# Designing a nanobody against a FIMAH domain-containing protein

The target is a FIMAH domain-containing protein from *Acrocarpospora corrugata*.

Target sequence: MQTVQTVKFSLWTSTDEISALIDRFKAERKLTPAAAVKLQVRSARVMVSEDKGRERDKKKIVKKLERFVEAVNDPKIVSDAQIKATLLRDANALIVENGGTPEN

Starting nanobody, numbered sequentially along the chain: DVQLQASGGGSVQAGGSLRLSCVASQNVFEHFIVGWYRQVPGSQRERVALILGGDKKYAGSVEGRFTISRDNAKNSIYLQMNNLKPEDSAVYYCRAWFGGDYWGQGTQVTVSS

Structure prediction before any mutation:
Amino acid sequence: MQTVQTVKFSLWTSTDEISALIDRFKAERKLTPAAAVKLQVRSARVMVSEDKGRERDKKKIVKKLERFVEAVNDPKIVSDAQIKATLLRDANALIVENGGTPEN
Amino acid sequence: DVQLQASGGGSVQAGGSLRLSCVASQNVFEHFIVGWYRQVPGSQRERVALILGGDKKYAGSVEGRFTISRDNAKNSIYLQMNNLKPEDSAVYYCRAWFGGDYWGQGTQVTVSS
Repeated sequence: MQTVQTVKFSLWTSTDEISALIDRFKAERKLTPAAAVKLQVRSARVMVSEDKGRERDKKKIVKKLERFVEAVNDPKIVSDAQIKATLLRDANALIVENGGTPEN
Repeated sequence: DVQLQASGGGSVQAGGSLRLSCVASQNVFEHFIVGWYRQVPGSQRERVALILGGDKKYAGSVEGRFTISRDNAKNSIYLQMNNLKPEDSAVYYCRAWFGGDYWGQGTQVTVSS
């Protein structure tokens, strides 16, 4: 028996985890309310992406994740290094899962 | 500056239907993320459904039974809940991101077996 499984977290589940992190960081005052909204909007754009496993789907998902990463890397939005690292880790895991190249 | 008012909750038997409404004090739903969350006492709020533009997504536990919709002319979003189950019992909240992060006050849904 070949045990190859394509285990893929749904975008719903993965973006829900990211959304919960953003809400927590806002509650801890590590993100301003405006920064949190900006990150939540970009996370939601990933979440609504069509994901039927097609290569075109993966490319669009990666591009939207890169927009999220761009916001995380903007020091006007995320100034705390630990929060930045946490959000990048989660976003880059999704990028890799969808065939993209992780960003720093 | 933006107020959201949720309504339409109530008590129904399992298998029944309810339609929740959320009305905004400003014309905010057309361009922003809006959605529904639910909370059972003692638990964290659960994301149930979101709509962004024309795109809609649902939690797996409600997909096929719940439908989110938007009526921009009425500044409203809706959650049509069909084939309700006792585990759907919760306080339901609408949420919108429009320049800020806004929550409705909640509406109770109770589904008896």

All structures here are computer models, and every effect on binding is predicted from them rather than measured.

## 1. What does L50→Q + L52→V + A59→V + R95→K do?

Computed binding drops sharply. In the parent, the starting design, CDR2 residue L50 rests on target M47, L52 on target A44, R45 and V48, and A59 on target W12. In CDR3, R95 forms a salt bridge with target D23. The mutant cannot be placed reliably, so the loss could come from the altered nonpolar contacts, the altered charge pair or both. The parent stays.

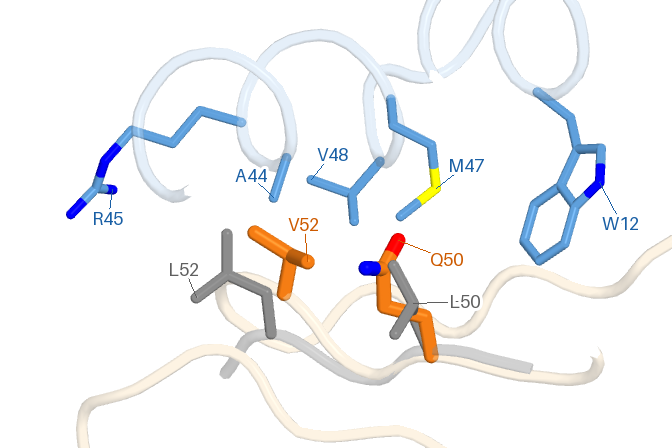
L52→V and L50→Q overlaid on the parent's pose, with old side chains gray, new ones orange and target W12, A44, R45, M47 and V48 blue. Throughout, dashed lines are the polar contacts of just the one model drawn; the discussion ignores those that don't recur across predictions.

## 2. How does F32→N + I33→V + L52→V + G99→D fare?

It ranks better and becomes the parent. In CDR1, V33 keeps isoleucine's contacts with target V41 and A44, while the binder's V52 keeps leucine's with target A44, R45 and V48. A smaller hydrophobic side chain seems sufficient against this helix. Binder positions 32 and 99 make no steady contact before or after, so the contacts leave the gain unexplained.

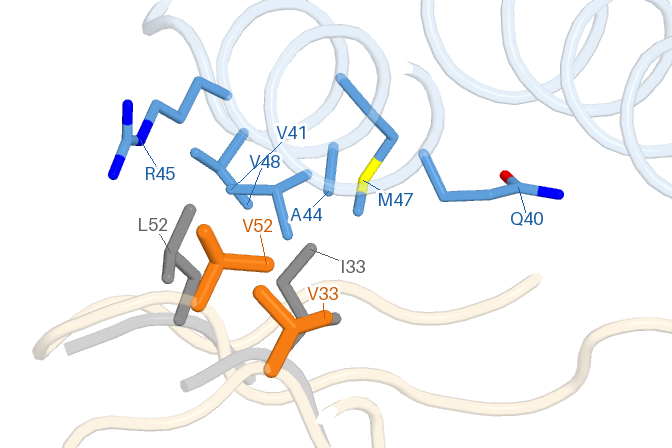
L52→V and I33→V beside target V41, A44, R45 and V48.

## 3. Does A59→I + R95→K help or hurt?

It is expected to hurt badly. Binder position 59 loses its contact with target W12, and position 95 loses its salt bridge to target D23, although framework R47 gains a contact with target M47. Lysine keeps the charge but lacks arginine's reach and its broad, flat end, which may be needed here. Isoleucine may also be too bulky to sit where alanine does.

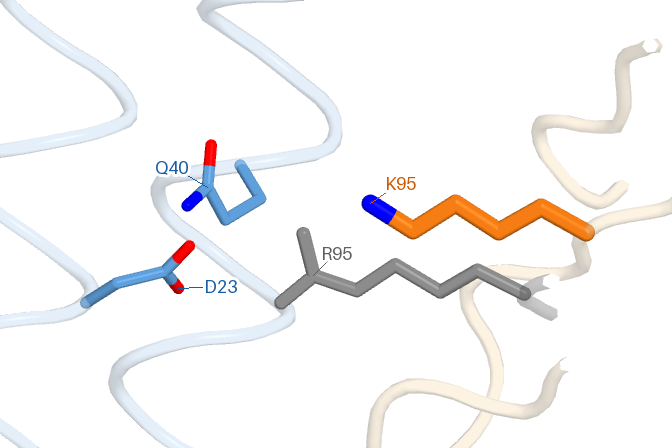
R95→K near target D23 and Q40.

## 4. What happens with F98→L + G100→E?

The mutant ranks far worse. The parent's F98 and G100, both in CDR3, only graze target V37, yet the mutant has no dependable modelled position on the target. These light contacts do not explain so large a loss. An aromatic ring or a flexible glycine can shape a loop, so the effect may be indirect.

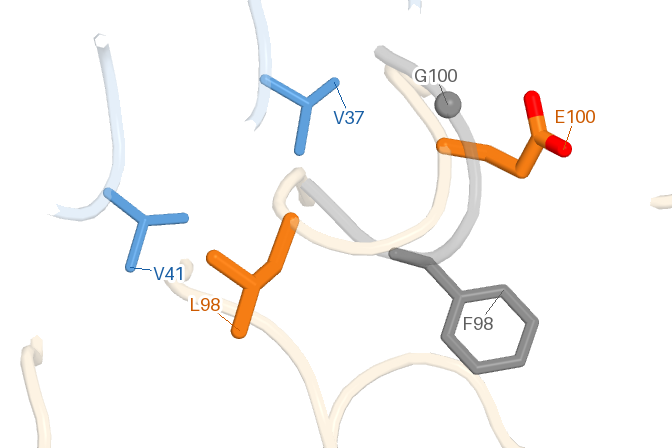
F98→L and G100→E overlaid on the parent's pose, near target V37 and V41.

## 5. Where does L50→M + K57→Q + R95→I + D101→T rank?

It falls far below the parent. There, L50 meets target M47, and K57 lies against target W12, M47 and V48. The binder's R95 pairs with target D23, while its D101 pairs with target K26 but sits near the like charge of D23. The mutant neutralizes these charged binder positions and yields no trustworthy complex. Losing the salt bridges is a plausible cause, though no substitution is isolated.

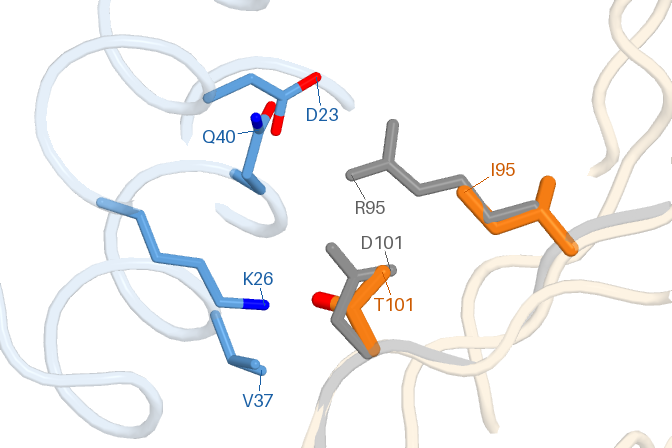
D101→T and R95→I overlaid on the parent's pose, with target D23, K26, V37 and Q40.

## 6. What comes of L50→Y + D55→N + K57→G + W97→R?

Computed binding goes down steeply. The parent's L50, D55 and K57 together cover target W12, M47 and V48, and its CDR3 residue W97 lies on target V37 and Q40. Glycine removes lysine's long carbon chain, and arginine puts a charge where a ring meets valine. Either could spoil the nonpolar fit, but the mutant's placement is too uncertain to tell.

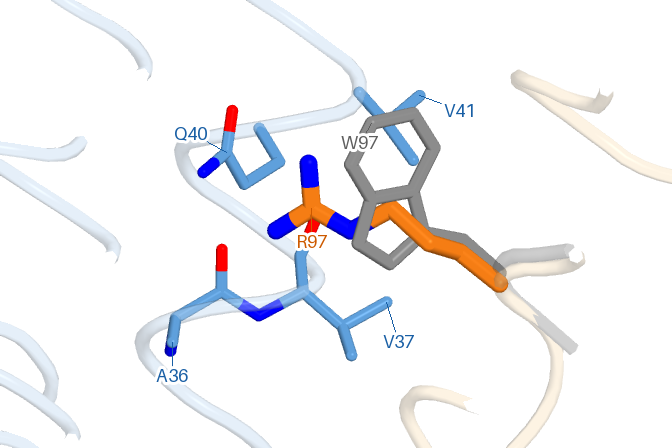
W97→R overlaid on the parent's pose, beside target A36, V37, Q40 and V41.

## 7. Which way does D55→F + D101→K move computed binding?

It goes far down. In the parent, D55 touches target V48 and D101 bridges to target K26. Phenylalanine might look suited to a valine neighbor, and lysine to nearby target D23, but no convincing complex emerges. The ring may be too large, or the lysine may be repelled by target K26.

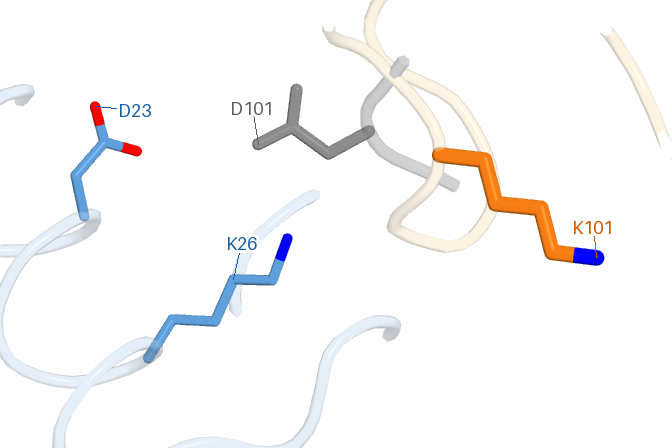
D101→K overlaid on the parent's pose, near target D23 and K26.

## 8. How does L50→R + V52→A + W97→Y + D101→N compare?

It ranks far worse, with no reliable placement. Judging from the parent, arginine brings a charge up to target M47, and alanine offers less surface to target A44, R45 and V48. Tyrosine changes the ring over target V37 and Q40, while asparagine cannot keep the salt bridge to target K26. Their shares of the loss cannot be separated.

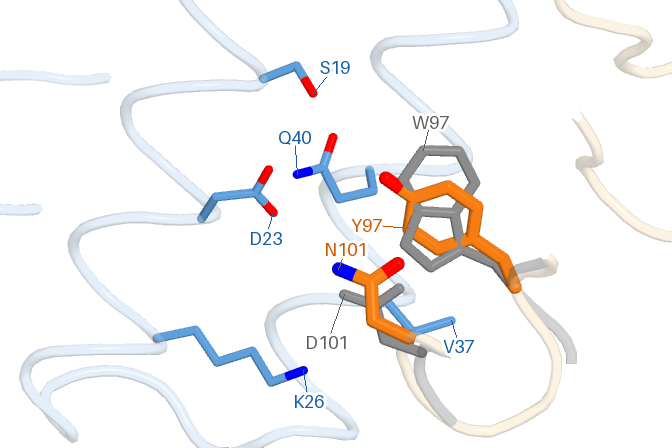
W97→Y and D101→N overlaid on the parent's pose, with target D23, K26, V37 and Q40.

## 9. What is the effect of R95→S + F98→V?

A large loss of binding is predicted. Serine is short and neutral, so it cannot replace the salt bridge from binder R95 to target D23, and valine removes a ring that brushes target V37. The mutant's own contacts are uncertain, but the result fits a need for arginine at position 95.

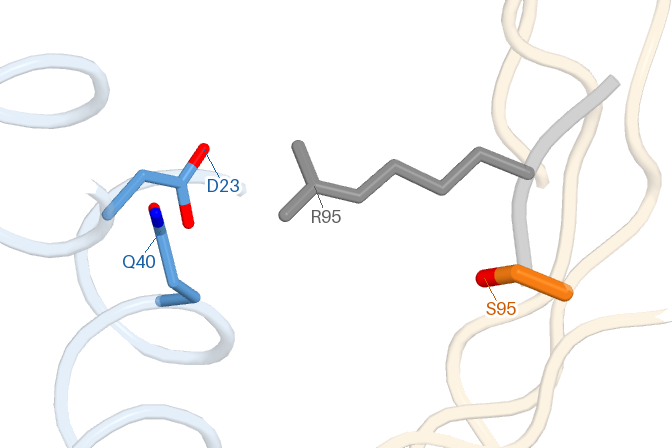
R95→S near target D23 and Q40.

## 10. Does Y58→L + W97→F rank higher or lower?

It ranks higher, and both substitutions pass into the new parent. In CDR2, L58 skims target W12 just as tyrosine does. The binder's F97 retains tryptophan's contacts with target V37 and Q40, suggesting that a smaller ring covers this spot adequately. With the same partners before and after, neither substitution can claim the gain alone.

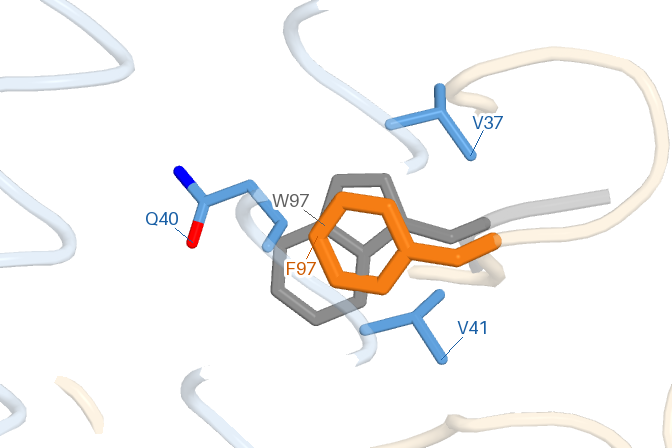
W97→F against target V37, Q40 and V41.

## 11. What follows from F97→Q + F98→I?

Computed binding goes down. The binder's Q97 still meets target Q40 but loses target V37, whereas I98 keeps the faint contact with V37 seen in the parent. The visible change is thus at position 97, where a polar amide is probably a poorer partner for valine than a hydrophobic ring.

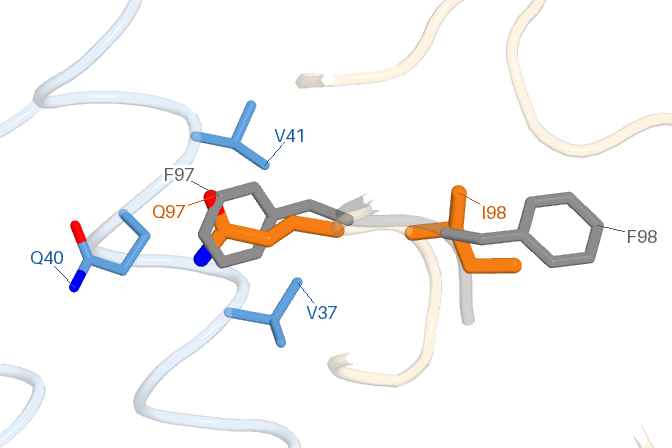
F97→Q and F98→I beside target V37, Q40 and V41.

## 12. How does the design respond to L58→F + R95→H?

It ranks far worse. The binder's H95, shorter than arginine and mostly uncharged, makes no bridge to target D23, and F58 loses the light touch on target W12. The disruption spreads: framework R47 gives up its hydrogen bonds to target T15 and the W12 backbone, and it gains a contact with target M47 as binder L50 loses one. The salt bridge may help hold the whole interface in place.

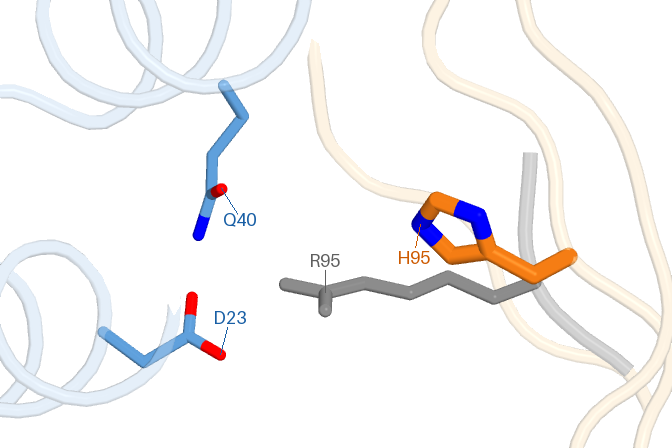
R95→H with target D23 and Q40.

## 13. What does V52→L + G54→D change?

The pair is expected to hurt. The parent's V52 meets target A44, R45 and V48, but leucine keeps only R45, hinting that the longer side chain fits less neatly. Binder position 54, in CDR2, has no steady contact in either form. Binder K57 gains hydrogen bonds to the backbone of target M47 and S49, and binder R47 reaches M47, but these do not make up the loss.

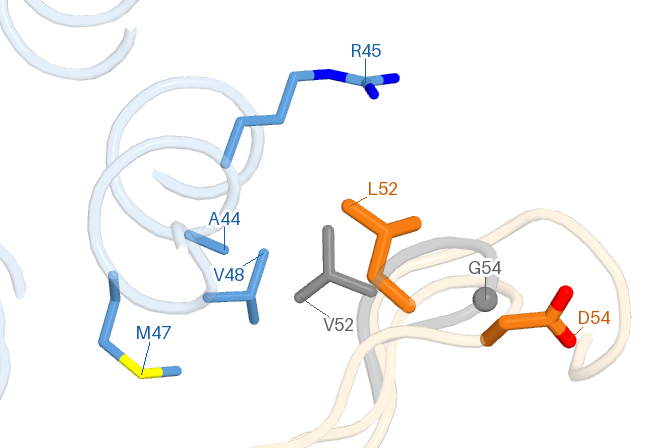
V52→L and G54→D with target A44, R45, M47 and V48.

## 14. Is G100→E + D101→S expected to help or hurt?

It is expected to help, and this mutant becomes the parent. Where glycine only grazes target V37, the binder's E100 rests against target P33. Its S101 lightly touches V37, giving up the salt bridge to target K26 but also removing a negative charge beside target D23. The new contact, the relief of repulsion or both may outweigh the lost bridge. G100→E also appears in mutant 4, so its fate there does not rule it out in other company.

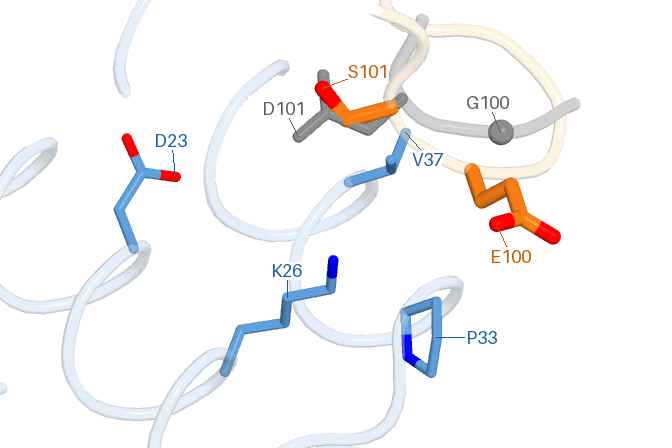
D101→S and G100→E near target D23, K26, P33 and V37.

## 15. Where does V52→L + S101→D leave the design?

It ranks worse than the parent. Binder D101 regains both the bridge to target K26 and the like-charge contact with target D23, while L52 keeps valine's partners. The nanobody shifts: its L50 gains target A44 and its F97 gains target V41 and A44, but its V33 loses V41 and its R47 loses target W12. Restoring a salt bridge need not pay off when the rest of the interface moves.

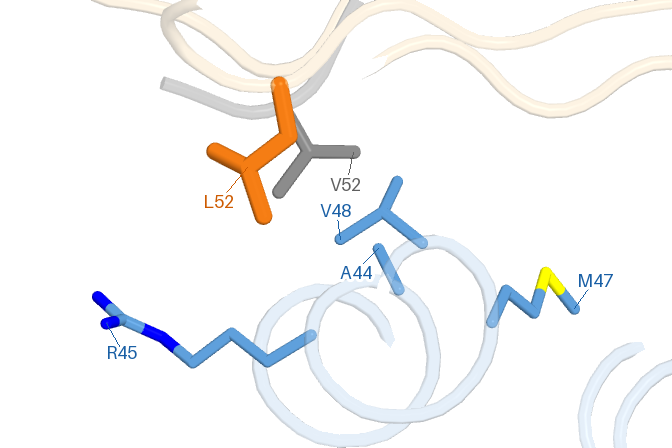
V52→L against target A44, R45, M47 and V48.

## 16. What about L50→R + R95→F + F98→W + S101→A?

Computed binding falls a long way, and no clear binding arrangement is found. Arginine puts a charge at the binder position facing target M47, while phenylalanine removes the charge facing target D23, so both sites probably get unsuitable chemistry. The parent's F98 and S101 only brush target V37, and the role of their replacements is unclear.

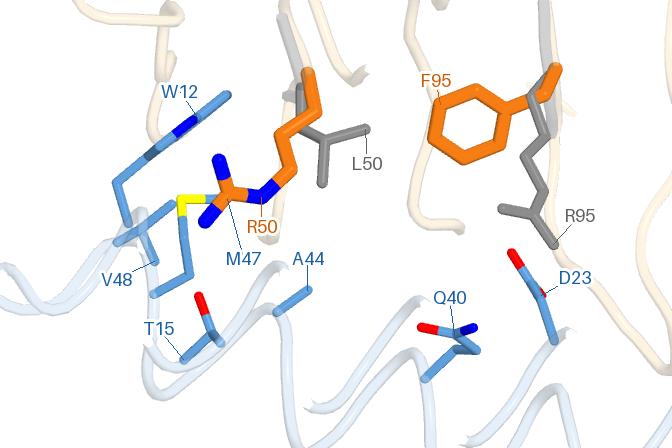
L50→R and R95→F overlaid on the parent's pose, with target W12, D23, Q40 and M47.

## 17. How does L50→M + L58→F turn out?

It ranks about the same, so the parent stays. The binder's M50 keeps target M47 and also reaches target W12, while F58 skims W12 as leucine does. These hydrophobic exchanges appear to be tolerated. That makes R95→H the likelier cause of the loss in mutant 12, which also carries L58→F, although the parents differ.

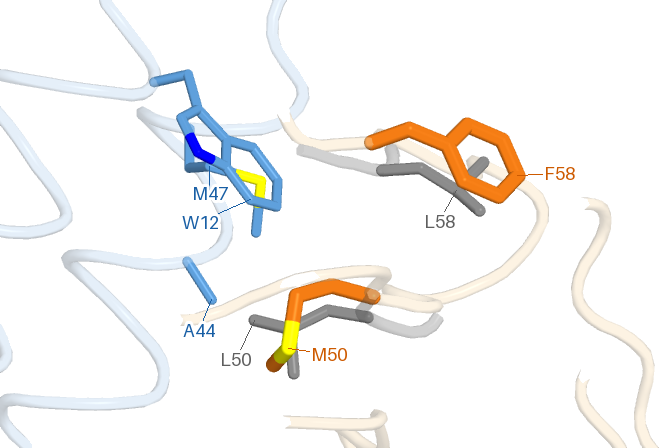
L50→M and L58→F beside target W12, A44 and M47.

## 18. What results from K56→T + F98→L + D99→L + E100→R?

These substitutions are expected to hurt greatly. The binder's close contact from E100 to target P33 gives way to arginine's glancing touch on P33 and V37. Binder L99 brushes target P33, A34 and V37, where aspartate brushes only A34. Binder L98 still grazes V37, position 56 in CDR2 still has no steady partner, and R47 gains target M47. Looser packing at P33 or the loop's more positive charge may contribute.

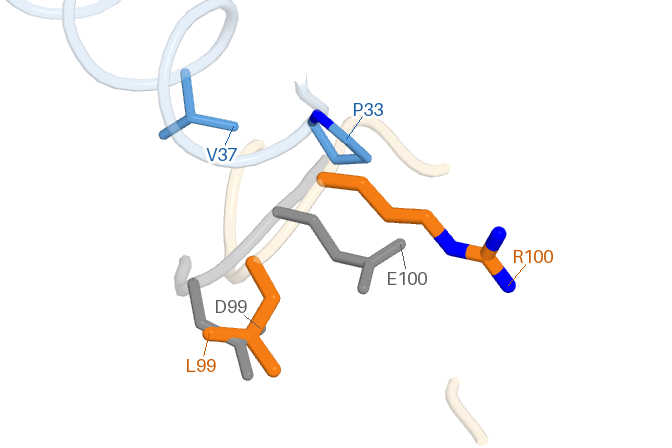
D99→L and E100→R near target P33 and V37.

## 19. How does L50→M + D55→P + L58→R + S101→G rank?

It ranks far worse. Binder M50 holds on to target M47, but P55 loses target V48, R58 loses target W12, and G101 grazes target K26 instead of V37. The nanobody moves, and its R47 leaves target W12 and T15 for M47 and salt bridges with target E50 and D51. Since M50 is tolerated in mutant 17, the other substitutions are likelier causes, perhaps through proline reshaping CDR2.

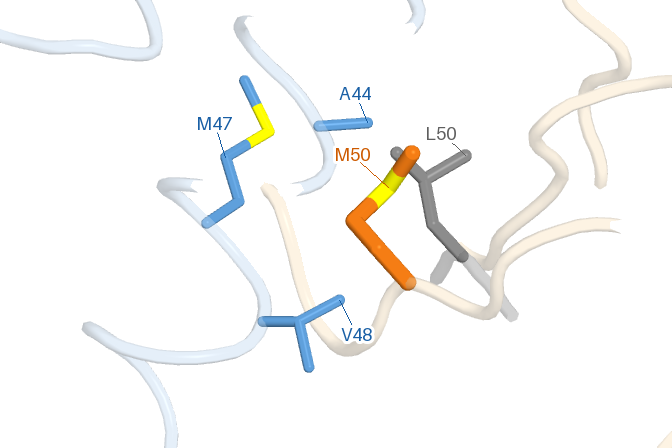
L50→M with target A44, M47 and V48.

## The resulting design and what the target favors

Mutant 14 is the best overall and ranks far better than the start. It carries F32→N + I33→V + L52→V + Y58→L + W97→F + G99→D + G100→E + D101→S.

Final sequence: DVQLQASGGGSVQAGGSLRLSCVASQNVFEHNVVGWYRQVPGSQRERVALIVGGDKKLAGSVEGRFTISRDNAKNSIYLQMNNLKPEDSAVYYCRAFFDESYWGQGTQVTVSS

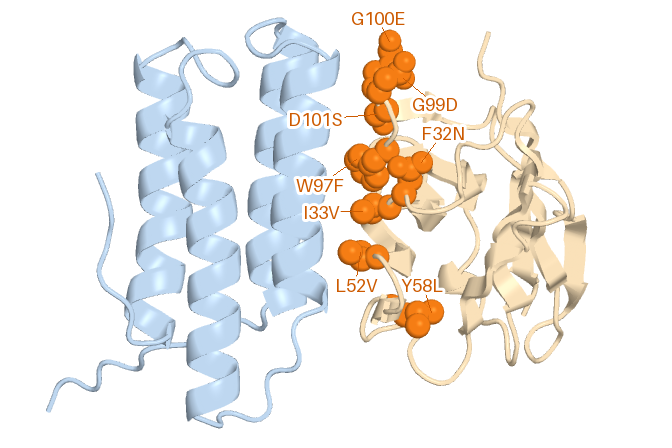
The whole final complex, with the target pale blue, the binder pale orange and side chains that differ from the start as orange spheres.

The predictions favor moderately sized hydrophobic side chains against the target's helices: binder V33 on target V41 and A44, V52 on target A44, R45 and V48, leucine or methionine at 50 on target M47, and F97 on target V37 and Q40. The binder's D55, K57 and small A59 complete the cover over target W12, M47 and V48.

They also favor arginines facing the target's aspartates. Framework R47, never substituted, bridges to target D16 and hydrogen-bonds to target T15 and the W12 backbone. Binder R95 bridges to target D23, and every mutant that replaces it ranks far worse, even with lysine. Further along CDR3, the preferred pair is E100 against target P33 with a small, neutral S101.

Because substitutions always come in groups here, advice on single positions remains an inference. On that footing, the predictions argue against replacing the binder's R95 or F98, putting charged or strongly polar side chains at 50 or 97, lengthening V52 to leucine, disturbing D55 or K57, and placing a charge at 101.